User: The target is an EthD domain-containing protein from Roseobacteraceae.

Target sequence: MTVSLQVFYPTENNTTFDHAYYDTKHIAIVDEHMTPHTESVQIVKGLAGGSDMPAGFHTVATMIFKDQAALDSALAAAGPALEDIPNFFSGQPQMLIGKVQE

Starting nanobody, numbered sequentially like the target: QVQLVESGGGLVQPGGSLRLSCAASGFDIKYYDMYWVRQAPGKGPEWLSHMGAGSGSTKYTDSVKGRFTISRDNAKNTLYLQMNSLKPDDTAVYYCVAELLKGLEYYYWGQGTQVTVSS

In silico complex, binder last:
Amino acid sequence: MTVSLQVFYPTENNTTFDHAYYDTKHIAIVDEHMTPHTESVQIVKGLAGGSDMPAGFHTVATMIFKDQAALDSALAAAGPALEDIPNFFSGQPQMLIGKVQE
Amino acid sequence: QVQLVESGGGLVQPGGSLRLSCAASGFDIKYYDMYWVRQAPGKGPEWLSHMGAGSGSTKYTDSVKGRFTISRDNAKNTLYLQMNSLKPDDTAVYYCVAELLKGLEYYYWGQGTQVTVSS
């Protein structure tokens, strides 16, 4: 069963997001520790929120895993990535573990 | 690759002591909130003790406070539960549990070890 982890970095409460740091230093940490367990990693940057609203998120990261064992392994390796979050994001990330629907 | 393997359970008389060990592999336990949880026959799980990620702050439920001590050895990647003044009501399967994603209550459970307190 294909599963996903999504990490959302909300703009709510005037948070700040250091894109240059994220795109270089944080991604390197993720690539070292988590990416080896994934089928794919996709990073999107917020452009708009619909109905002329601003984007609700600076960035959304989506990781796809072959199965739950791969997800568990990635989460077990996530410590360095999770500890790095305050270096680029001033708020609390939101997360979703999901089943990838056919 | 992620494993939590408990050991040190067994049969002990009331008033006795046991030390449970939980050997972790596939991850560093210092980055994760860790718990000891027990399940007695016919009862739901009881969350006994918590070791906080990083700092290693500790918390206990009232039923074991003062009798049980959670500790960890980061060099051995092992969590411990020292159990003193054991009572028949402490009879249960004891599990080591890691919260793999803080805030989502996404837990990885060990296999469990049986503790039996009986004459």

Expert: The structures and the direction of every binding change are computed predictions, unconfirmed by measurement.

User: The first step mutates the nanobody's Tyr32 to Ile in CDR1, and Leu100 to Thr and Leu101 to Tyr in CDR3. What happens?

Expert: The predicted effect is negative. Neither design settles into a reliable pose, so contacts cannot explain it. The starting nanobody remains the baseline.

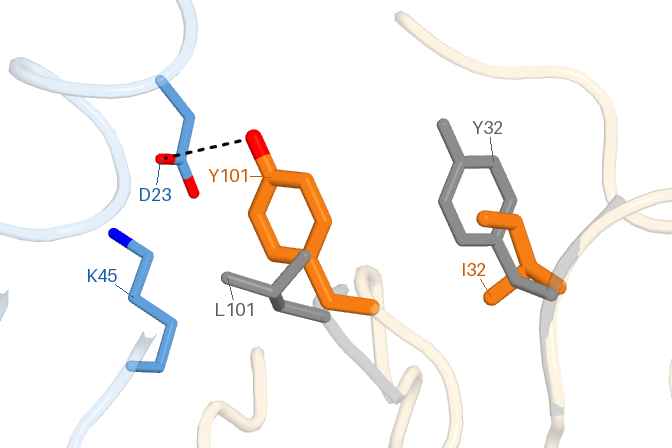
Tyr32 to Ile and Leu101 to Tyr near target Asp23 and Lys45, overlaid on the new pose, with old side chains gray, new ones orange and target residues blue. Only one of the repeated predictions is pictured each time, with dashes for its possible hydrogen bonds; the description keeps to bonds found in a majority of the models.

User: What about Leu101 to Tyr alone?

Expert: It is predicted to weaken binding and is dropped. The pose stays uncertain, though a bulky aromatic ring may suit this position poorly.

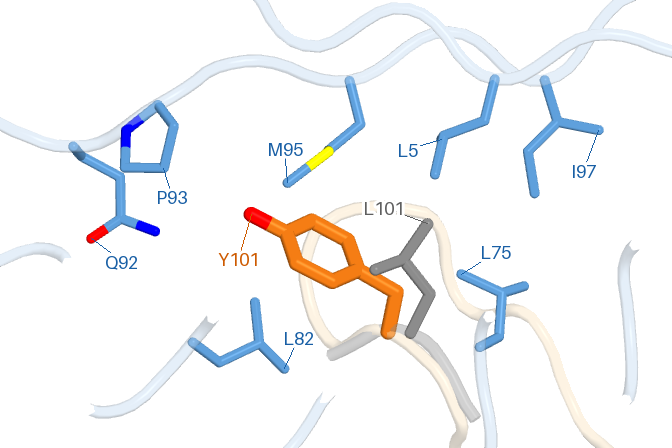
Leu101 to Tyr near target Leu75, Leu82, Met95 and Ile97.

User: And Gly26 to Ile in CDR1?

Expert: Predicted binding is essentially unchanged. Adding a hydrophobic side chain here yields no dependable pose, and the baseline stands.

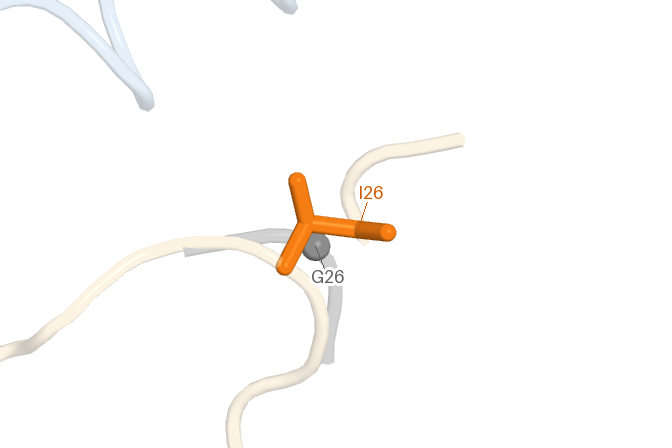
Gly26 to Ile, with no target residue close enough to draw.

User: Next are Tyr31 to Val in CDR1, with Leu101 to Ile and Tyr106 to Asp in CDR3.

Expert: Together they are predicted to diminish binding and are discarded. Two aromatic rings go, but without a trustworthy pose the cause is unclear.

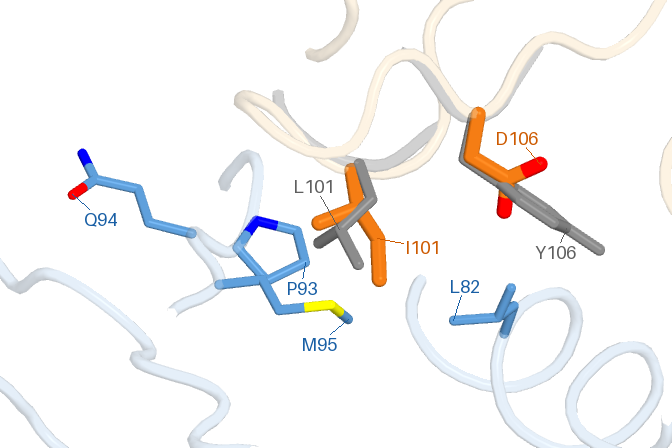
Leu101 to Ile and Tyr106 to Asp, overlaid on the new pose near target Leu82, Pro93, Gln94 and Met95.

User: How do Phe27 to Val in CDR1, Tyr32 to Trp and Tyr106 to Met fare?

Expert: Their predicted effect is negative, so none is kept. Rearranging the aromatic bulk leaves the nanobody's placement unresolved.

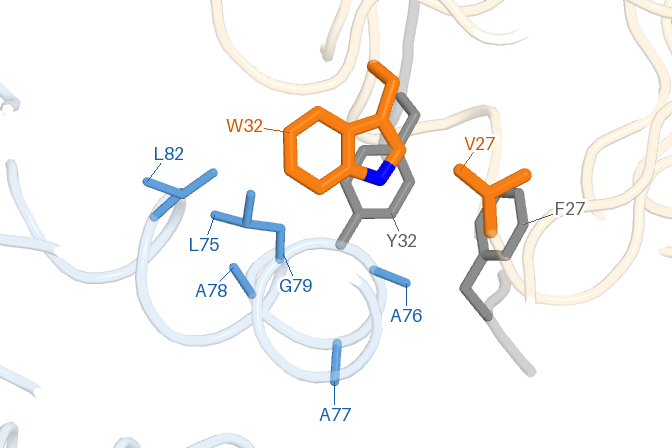
Tyr32 to Trp and Phe27 to Val near target Leu75 through Gly79 and Leu82.

User: What about Leu100 to Lys and Leu104 to Val, both in CDR3?

Expert: The pair is predicted to weaken binding. The loop gains a charge and loses hydrophobic surface, but there are no reliable contacts to interpret. The baseline holds.

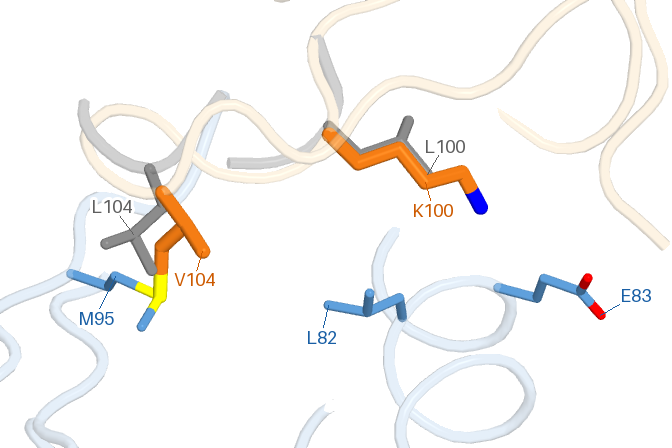
Leu100 to Lys and Leu104 to Val, overlaid on the new pose near target Leu82, Glu83 and Met95.

User: And Leu100 to Val, Leu101 to His and Tyr106 to Ser?

Expert: This step is predicted to diminish binding and is set aside. The smaller or more polar side chains still give no clear pose.

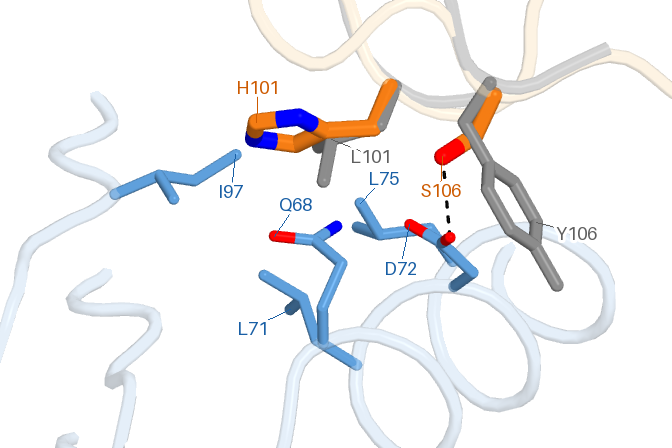
Leu101 to His and Tyr106 to Ser, overlaid on the new pose near target Gln68, Asp72, Leu75 and Ile97.

User: What do Leu100 to Trp and Leu101 to Ile do?

Expert: They are predicted to strengthen binding greatly, making this the new baseline. A confident pose emerges. Trp100 hydrogen-bonds to the target's Asp72 and lies against its helical residues Asp72, Leu75 and Ala76. Ile101 meets a hydrophobic patch formed by target Leu75, Leu82 and the strand residue Met95.

Tryptophan plausibly fits because it pairs a broad nonpolar face with an NH that can donate to a carboxylate, while isoleucine matches its greasy neighbors. This step cannot divide the credit between them.

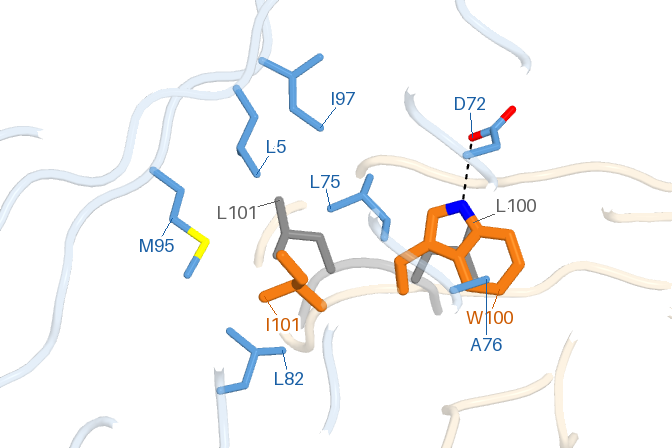
Leu100 to Trp and Leu101 to Ile near target Asp72, Leu75, Ala76, Leu82 and Met95.

User: On that baseline, what about Phe27 to Tyr and Tyr32 to Phe?

Expert: The predicted effect is positive, and both carry forward. Each position keeps its contact with target Ala76, and the nanobody's Tyr106 gains packing against target Asp72. Position 32 loses its hydrogen bonding to the target backbone at Leu75 and Ala76, so that bonding appears dispensable. A plain ring may sit more comfortably against alanine.

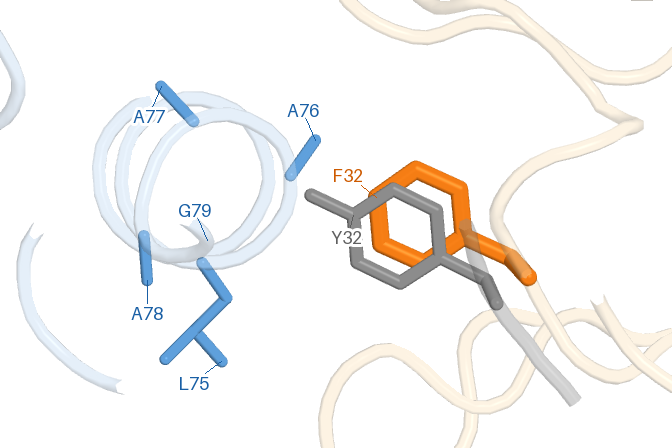
Tyr32 to Phe near target Leu75 through Gly79.

User: Next come Tyr106 to Arg and Tyr108 to Arg in CDR3.

Expert: These are predicted to weaken binding sharply and are rejected. Tyr106 had hydrogen-bonded to target Gln68 and Asp72 while also packing against Leu71, Leu75 and Ile97, and Tyr108 had rested on Asp72. With the arginines, the pose becomes unreliable. Although positive charge might seem attractive beside an aspartate, it probably cannot replace the rings' packing.

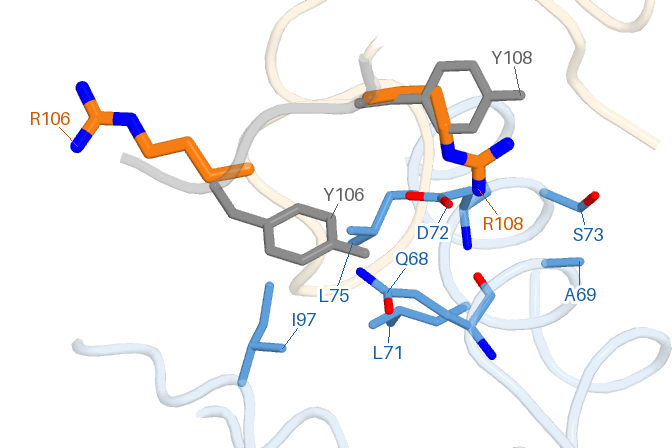
Tyr106 to Arg and Tyr108 to Arg, overlaid on the earlier pose near target Gln68, Asp72, Leu75 and Ile97.

User: What about Gly54 to Asn and Ser57 to Thr in CDR2, with Glu105 to Gly in CDR3?

Expert: The trio is predicted to boost binding and joins the baseline. None of these positions touches the target consistently, before or after, so contacts do not explain the gain. Loop shape or the lost negative charge could contribute.

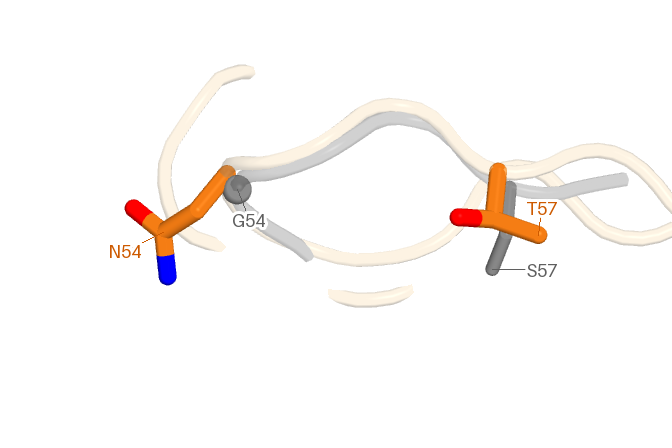
Gly54 to Asn and Ser57 to Thr, with no target residue close enough to draw.

User: And Trp100 to Leu with Lys102 to Pro in CDR3?

Expert: The predicted effect is negative, leaving the baseline unchanged. Leu100 still touches target Asp72 and Leu75, but loses the hydrogen bond and the reach to Ala76. Position 102 makes no lasting contact either way. The nanobody's Val2, Tyr27 and Tyr31 pick up target Asp72, Ala77 and Gly79, respectively, apparently without compensating. Losing tryptophan is a likely cause, though proline could also distort the loop.

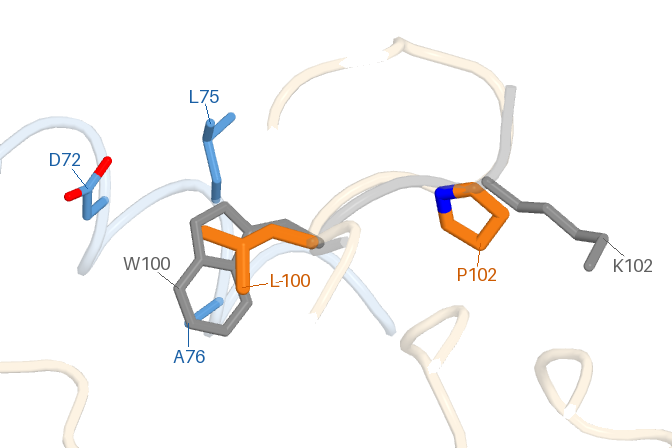
Trp100 to Leu and Lys102 to Pro near target Asp72, Leu75 and Ala76.

User: How about Phe32 to Leu and Tyr106 to His?

Expert: A large negative effect is predicted, and both are dropped. No convincing pose survives to replace Phe32's contact with target Ala76 or Tyr106's network. Histidine can hydrogen-bond, but may be too short and polar to link target Gln68 and Asp72 with the nearby hydrophobic residues.

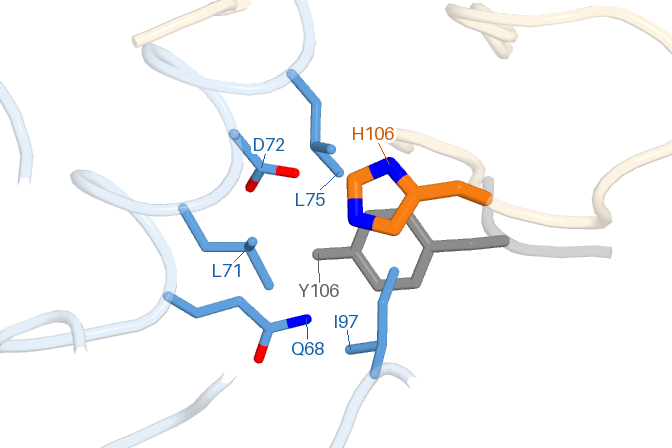
Tyr106 to His, overlaid on the earlier pose near target Gln68, Leu71, Asp72, Leu75 and Ile97.

User: What does Tyr27 to Phe do?

Expert: This reversion is predicted to strengthen binding and enters the baseline. Phe27 only grazes target Ala76, where tyrosine had packed, while the nanobody's framework residue Val2 gains contact with target Asp72. The contacts do not clearly account for the gain. It does suggest that the earlier CDR1 improvement came from Phe32.

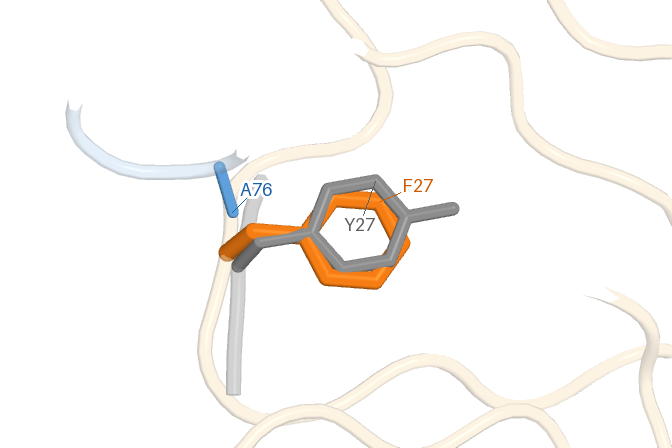
Tyr27 to Phe near target Ala76.

User: And Phe32 to Tyr, Leu104 to Ile and Tyr106 to Val?

Expert: They are predicted to diminish binding greatly, so the baseline stays. Leu104 had lain against target Met95 and Ile97, and Phe32 against Ala76, but now the whole pose is uncertain. Valine lacks Tyr106's reach and hydroxyl, making it a plausible culprit, though all three mutations may matter.

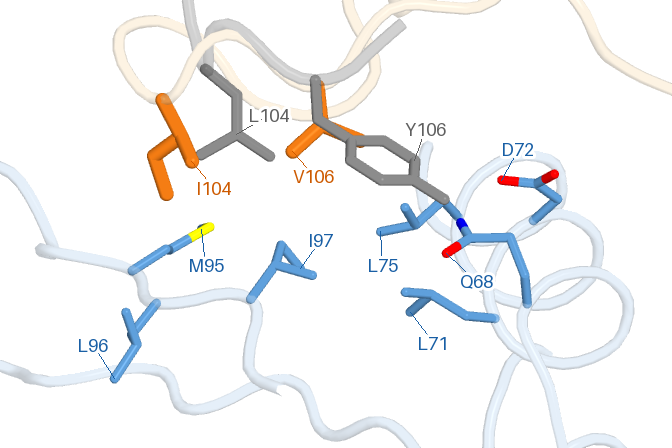
Tyr106 to Val and Leu104 to Ile near target Gln68, Asp72, Leu75, Met95 and Ile97.

User: What about Phe32 to His, Asn54 to Lys and Trp100 to Leu?

Expert: The predicted effect is strongly negative, and none carries forward. His32 still touches target Ala76, Lys54 forms a new salt bridge with target Glu83, and the nanobody's Ile101 gains contact with target Leu75. However, Leu100 again gives up the hydrogen bond to target Asp72 and the packing on Ala76. That loss, perhaps with the more polar ring at 32, seems to outweigh the additions.

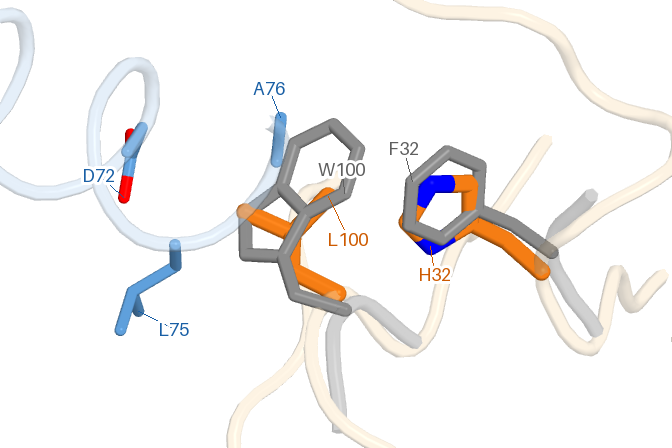
Trp100 to Leu and Phe32 to His near target Asp72, Leu75 and Ala76.

User: And Trp100 to Asp with Tyr106 to Gly?

Expert: This pair is predicted to weaken binding severely and is discarded. Both rings that hydrogen-bonded to target Asp72 and covered Leu75 disappear, along with any reliable pose. Glycine offers no side chain for packing, and the new aspartate may repel target Asp72.

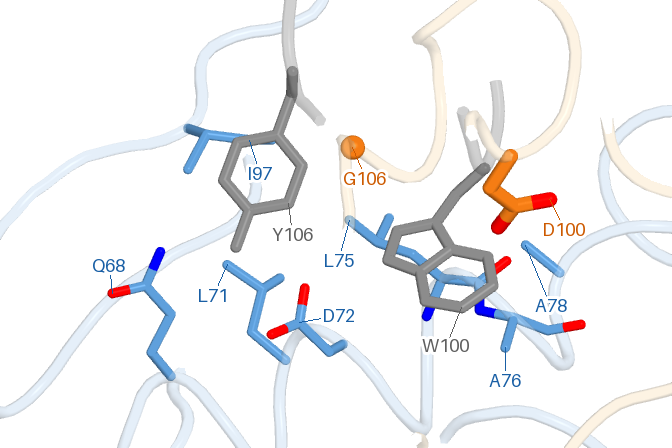
Tyr106 to Gly and Trp100 to Asp, overlaid on the earlier pose near target Gln68, Asp72, Leu75 and Ala76.

User: Which design is best overall?

Expert: The baseline reached with Tyr27 to Phe has a confident interface and is predicted to bind far more strongly than the start. It carries Tyr32 to Phe, Gly54 to Asn, Ser57 to Thr, Leu100 to Trp, Leu101 to Ile and Glu105 to Gly.

Its sequence is: QVQLVESGGGLVQPGGSLRLSCAASGFDIKYFDMYWVRQAPGKGPEWLSHMGANSGTTKYTDSVKGRFTISRDNAKNTLYLQMNSLKPDDTAVYYCVAEWIKGLGYYYWGQGTQVTVSS

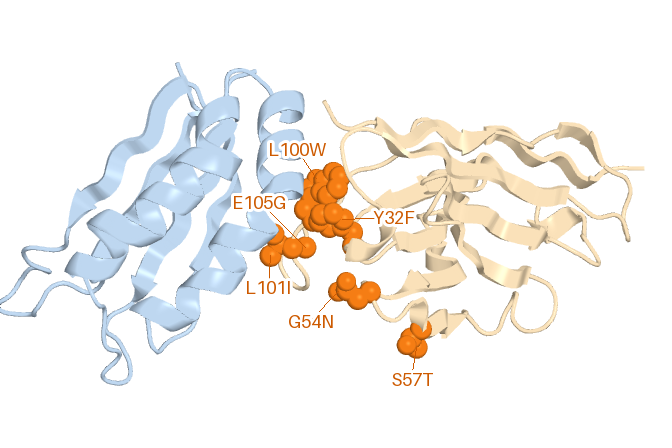
The whole final complex, with the target pale blue, the nanobody pale orange and side chains that differ from the start as orange spheres.

User: What does this target want from a binder?

Expert: The predictions favor large aromatics that both pack and hydrogen-bond. The nanobody's Trp100 and Tyr106 do this at target Asp72 while covering Leu75, and Tyr106 also reaches target Gln68, Leu71 and Ile97. Aliphatic side chains suit the neighboring target patch, with Ile101 on Leu82 and Met95, and Leu104 on Met95 and Ile97. Around the edge, Phe32 supplies a nonpolar ring for target Ala76, while Val2 and Tyr108 rest against target Asp72.

The predictions argue against tyrosine at nanobody position 101, and against replacing Trp100 or Tyr106 with smaller or charged residues, although those replacements always come with other mutations. They also disfavor trading this aromatic core for a salt bridge elsewhere.